The starting design was a 123-residue nanobody set against a largely helical face of a DUF2019 domain-containing protein from Afipia carboxidovorans.

Target sequence: MNALQNMTVEELVQLFSEITAKQGDALRHYKIQQYKKLFAQMMGVANELKSRPGDQRRALMVLYEHPLPKVRLMAAHMTLALAYPAARAVIQNIVDKKEWPFAGDAGMTLDNLDSGFYKPT

Starting nanobody: QVQLVESGGGLVQAGGSLRLSCTASGRIFSGYVMAWFRQAPGKERDRVSAILWMTGYTWYHDSVKGRFTISRDNAKNTVYLQMNSLKPEDTAVYYCAATRGGGYSRAEDYDYWGQGTQVTVSS

All structures and binding outcomes here were computational predictions, and none was measured. Residues are numbered sequentially along each chain, not by an antibody scheme.

CDR1 lay against target L27 and Y30, while CDR2 spanned from target I32 and Y35 to the helix carrying D105, M108 and N112. CDR3 met that same helix and the target's W100 loop. From the framework, R47 formed a salt bridge with target D111, and K65 hydrogen-bonded to target S115.

## Variant 1: T55P

In CDR2, T55 rested against target Y35. With proline there, predicted affinity fell. P55 only grazed the tyrosine in this model, so looser packing may have been the cost.

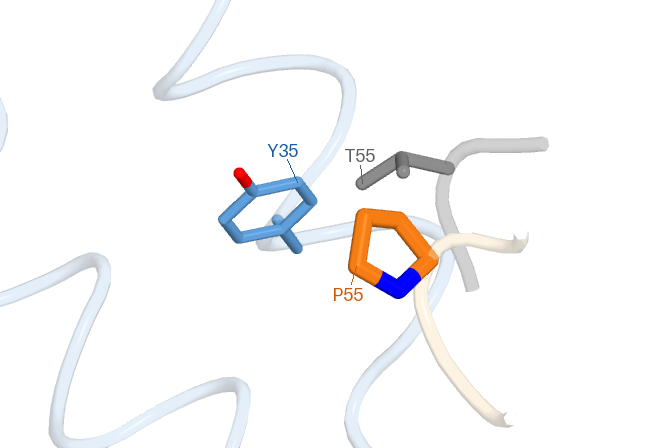
T55P beside target Y35, with the old side chain gray, the new one orange and the target blue. Each close-up shows one of several predicted models, with close polar atoms joined by dashes; the discussion ignores those that don't recur across predictions.

## Variant 2: G101M

Methionine replaced G101 of CDR3, which skimmed target residues W100 to G104. Computed binding went down. M101 found little to hold, and binder Y104 lost its hydrogen bond to target D111 and its packing on M108, suggesting that the added bulk displaced the loop.

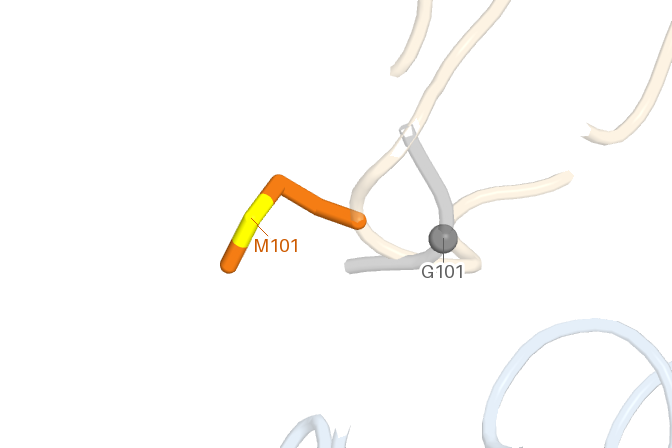
G101M, with the old binder laid onto the new pose and no target residue near enough to draw.

## Variant 3: F29Q

F29 in CDR1, which leaned on target Y30, became glutamine. Predicted affinity rose, making this the best design so far, and the mutation was carried forward. Q29 hydrogen-bonded to Y30 through its backbone, so the gain may have come from how the loop settled more than from the side-chain amide.

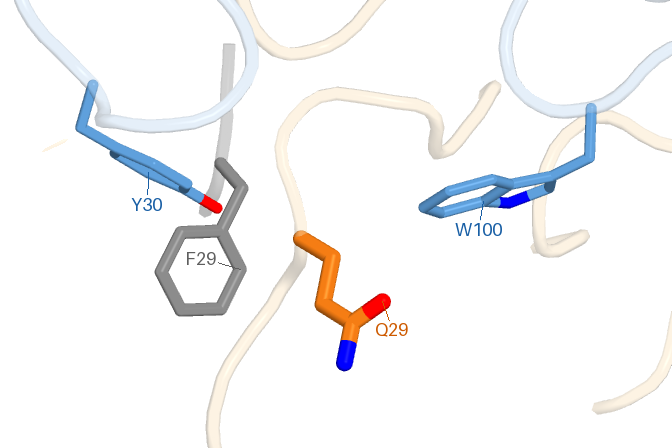
F29Q with target Y30 and W100.

## Variant 4: R100I

The backbone of binder R100 now hydrogen-bonded to target W100. Isoleucine at this CDR3 position was predicted to be deleterious. It packed against the tryptophan, but that bond disappeared, as did one between the backbones of binder G101 and target A103. A β-branched residue may have suited the loop's conformation poorly.

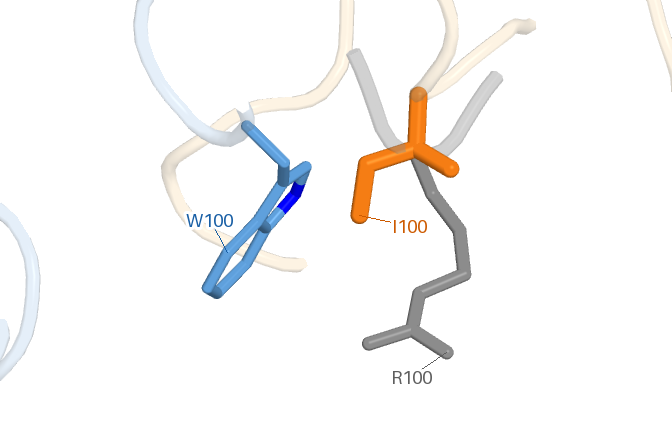
R100I with target W100.

## Variant 5: G102L

G102 in CDR3 lay just within reach of target K98, W100 and A103. Leucine was predicted to be neutral and was not kept. It packed against K98 and W100, but the backbone bond from binder G101 to target A103 was lost, perhaps cancelling the gain.

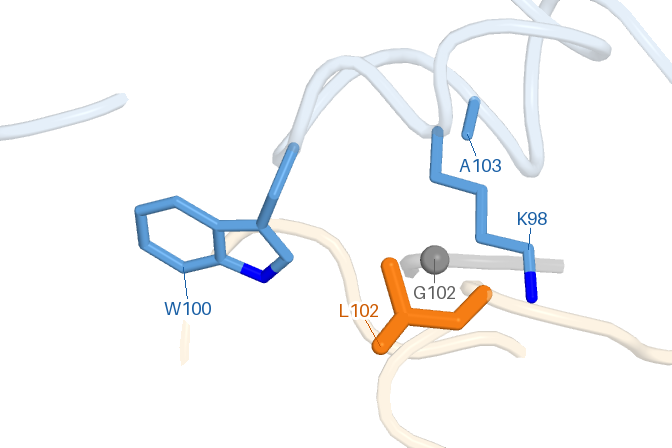
G102L with target K98, W100 and A103.

## Variant 6: S30D

S30 in CDR1 hydrogen-bonded to the backbone of target L27 and held target Y30 by packing and a main-chain bond. Aspartate sent computed binding sharply down. The nanobody could no longer be placed reliably, so new contacts could not be read. A carboxylate probably could not replace the hydroxyl as a donor in this snug site.

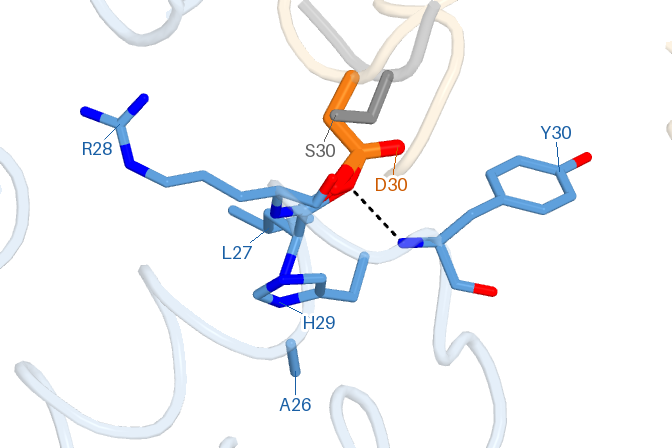
S30D with target A26, L27, R28, H29 and Y30.

## Variant 7: S105L

Leucine replaced S105 of CDR3, which brushed target D111. The variant was inferior by the score to the best design so far. L105 engaged D111 no more closely, and binder K65 and R100 lost hydrogen bonds, which new packing elsewhere apparently did not repay.

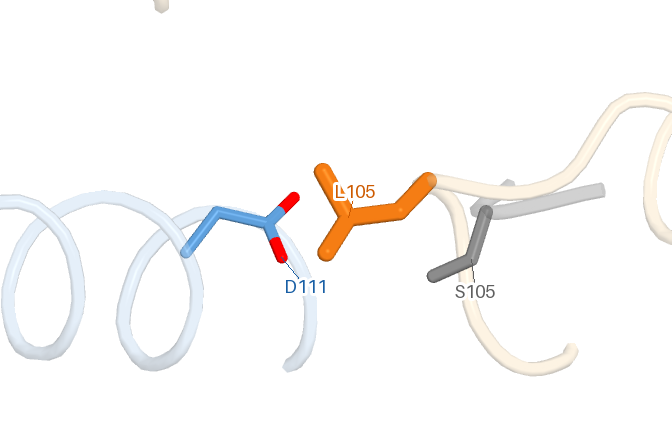
S105L with target D111.

## Variant 8: T55M

Binder T55, still against target Y35, was changed to methionine. Predicted affinity fell. The longer side chain reached target L27 as well, but hydrogen bonds to target N112, S115 and A103 were lost elsewhere. Accommodating it may have shifted the nanobody.

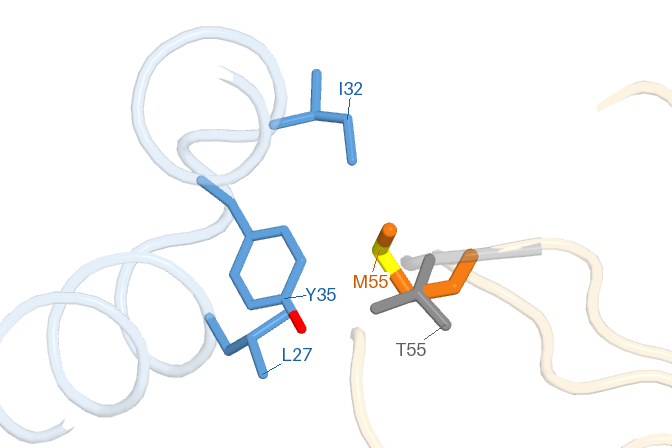
T55M with target L27, I32 and Y35.

## Variant 9: G102P

Proline took the place of binder G102, on the fringe of target K98, W100 and A103. The mutation was predicted to be deleterious. P102 packed against K98 and A103 but, like leucine, cost binder G101 its backbone bond to A103. The ring's rigidity may have added a further penalty.

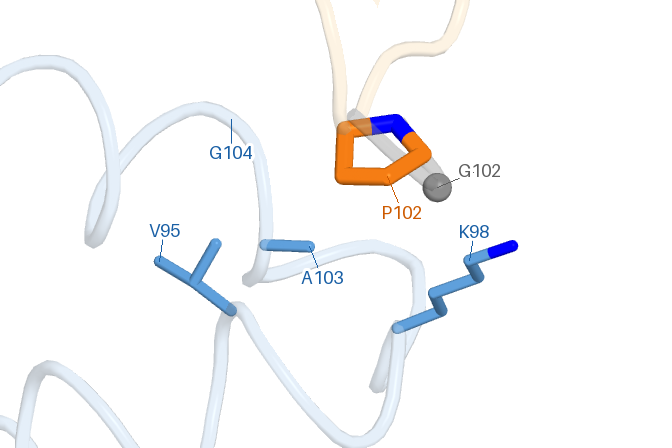
G102P with target V95, K98, A103 and G104.

## Variant 10: Y57D

Y57 in CDR2 lay across target M108 and T109 and hydrogen-bonded to N112. With aspartate, predicted affinity fell steeply. D57 made none of those contacts and sat near target D105, so charge repulsion probably compounded the loss of the ring.

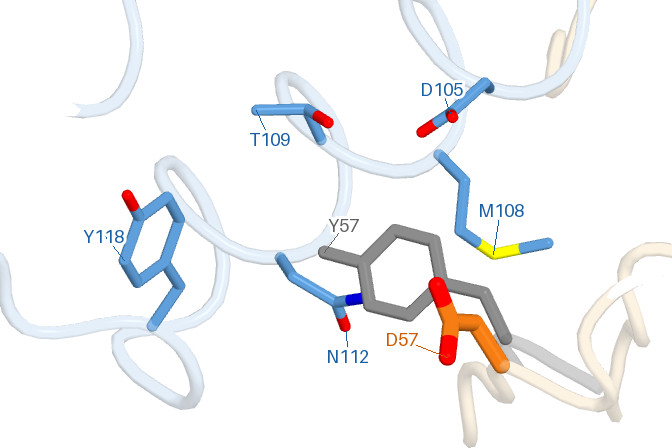
Y57D with target D105, M108, T109, N112 and Y118.

## Variant 11: Y104G

Y104 in CDR3 covered target G107, M108 and D111 and hydrogen-bonded to the aspartate. Cutting it back to glycine was predicted to be strongly deleterious. No trustworthy binding pose emerged, consistent with a side chain here anchoring CDR3 to the helix.

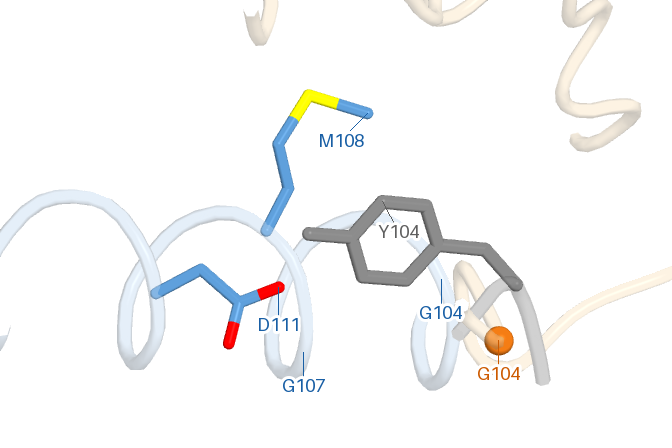
Y104G laid onto the earlier design's pose, with target G104, G107, M108 and D111.

## Variant 12: I28Y

Tyrosine replaced I28 of CDR1, whose backbone hydrogen-bonded to target Y30. Computed binding went down markedly. Y28 made no consistent contact with the target. Since the original bond came from the main chain, isoleucine may have served to shape the loop.

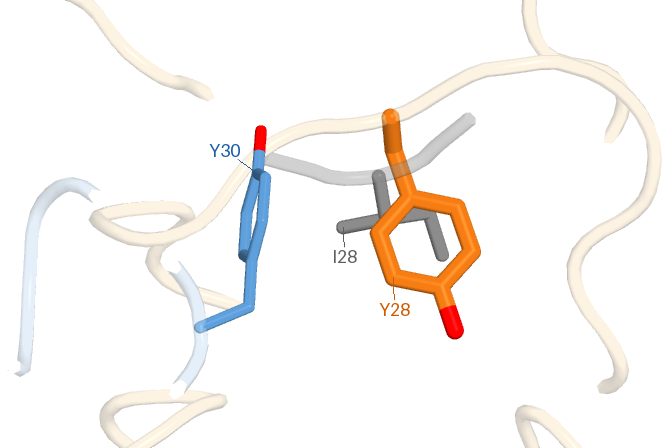
I28Y with target Y30.

## Variant 13: Y57L

Binder Y57, in contact with target M108, T109 and N112, was this time changed to leucine. The variant was inferior by the score. L57 retained only the M108 packing. Keeping that contact without adding a negative charge may explain why it cost less than aspartate.

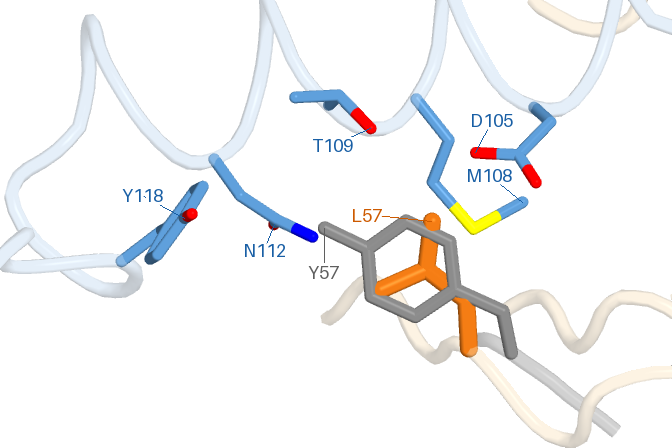
Y57L with target D105, M108, T109, N112 and Y118.

## Variant 14: S105T

Threonine added a methyl group to binder S105, at the edge of target D111. Predicted affinity fell. T105 had no stable contact with the target and the rest of the interface was unchanged, so the contacts offered little explanation.

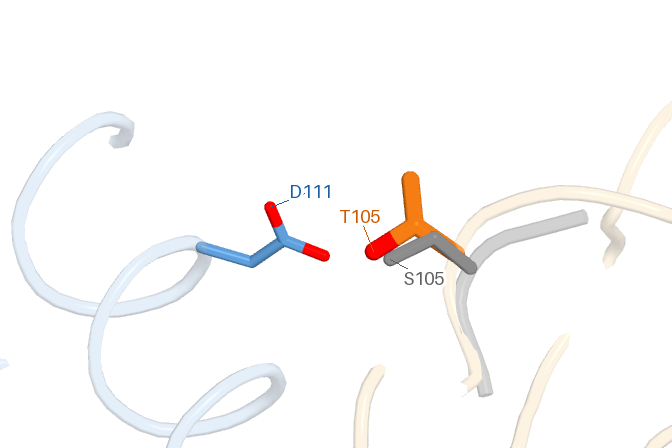
S105T with target D111.

## Variant 15: Y104R

Arginine replaced binder Y104, which sat on target G107 and M108 and hydrogen-bonded to D111. Computed binding went up, and Y104R joined F29Q in the best design so far. R104 formed salt bridges with target D111 and D114, hydrogen-bonded to the backbone of G107, and packed along G107, L110 and D111. Unlike glycine, arginine could still lie along the helix, and its charge matched the acidic pair. That probably outweighed the nearby positive charge of target R88 and the hydrogen bonds lost by binder K65 and R100.

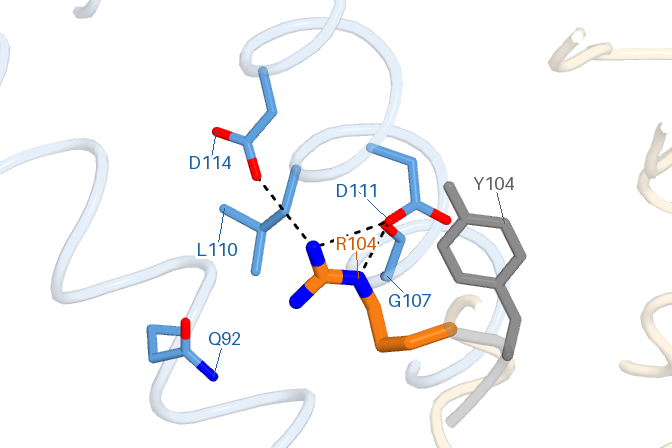
Y104R, with the old binder laid onto the new pose, beside target Q92, G107, L110, D111 and D114.

## Variant 16: L52R

L52 in CDR2 nestled against target G104, D105 and M108. The arginine variant was far inferior by the score. Yet R52 kept those contacts and added a salt bridge to D105 and a hydrogen bond to the backbone of target P101, while binder M54 came off target I32. The contacts did not explain so large a drop, though burying a bulky charged group may have been costly.

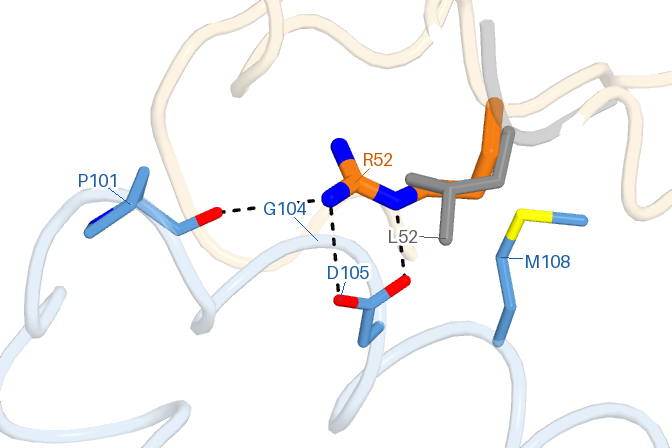
L52R with target P101, G104, D105 and M108.

## Variant 17: R27T

R27 in CDR1, which lay against target Y30, was shortened to threonine. Predicted affinity was essentially unchanged, and arginine stayed. T27 scarcely reached Y30, suggesting that this packing contributed little.

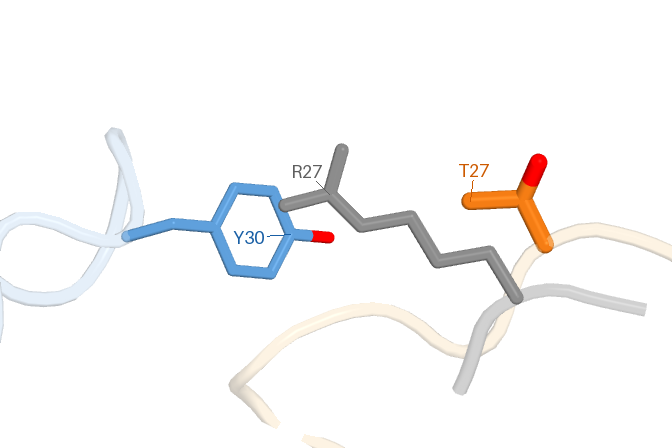
R27T with target Y30.

## Variant 18: T55P

Proline again replaced binder T55 beside target Y35, now with F29Q and Y104R present. It was predicted to be beneficial and was kept. P55 packed against both target L27 and Y35, and binder Y57 gained a hydrogen bond to Y35 while leaving target M108. In the starting design the same proline had hardly met Y35, so the intervening mutations may have seated CDR2 where the ring could fit. Their separate roles in this were not tested.

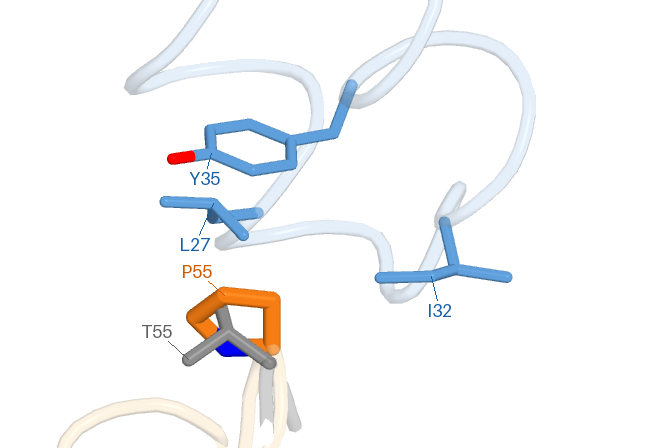
T55P with target L27, I32 and Y35.

## The final design

The best design overall carried F29Q, T55P and Y104R. Its predicted affinity was far above that of the start, and its interface was modelled with confidence.

Final nanobody: QVQLVESGGGLVQAGGSLRLSCTASGRIQSGYVMAWFRQAPGKERDRVSAILWMPGYTWYHDSVKGRFTISRDNAKNTVYLQMNSLKPEDTAVYYCAATRGGGRSRAEDYDYWGQGTQVTVSS

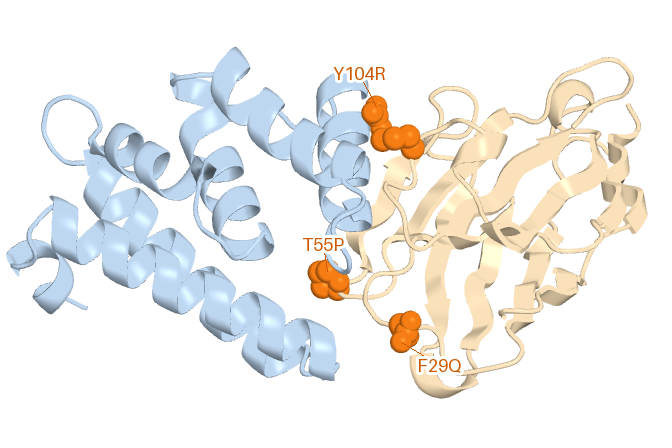
The whole final complex, target pale blue and binder pale orange, with the side chains changed by F29Q, T55P and Y104R as orange spheres.

## What this target wants

Along the target helix from G104 to D114, the predictions favored a long, positive side chain at binder position 104 to pair with target D111 and D114. They also preferred compact, hydrophobic leucine at binder 52 and tyrosine, with its ring and hydroxyl, at 57. Around target L27, Y30 and Y35, they favored a small hydrogen-bond donor at binder 30, isoleucine at 28 and glutamine at 29. Proline at 55 was favored only once the other two mutations were present.

The predictions disfavored aspartate at binder 30 or 57, arginine at 52 despite its salt bridge, and removal of the side chain at 104. Elsewhere in CDR3, nothing tried improved on R100, G101, G102 or S105, and hydrophobic packing gained at the expense of backbone hydrogen bonds did not raise computed binding.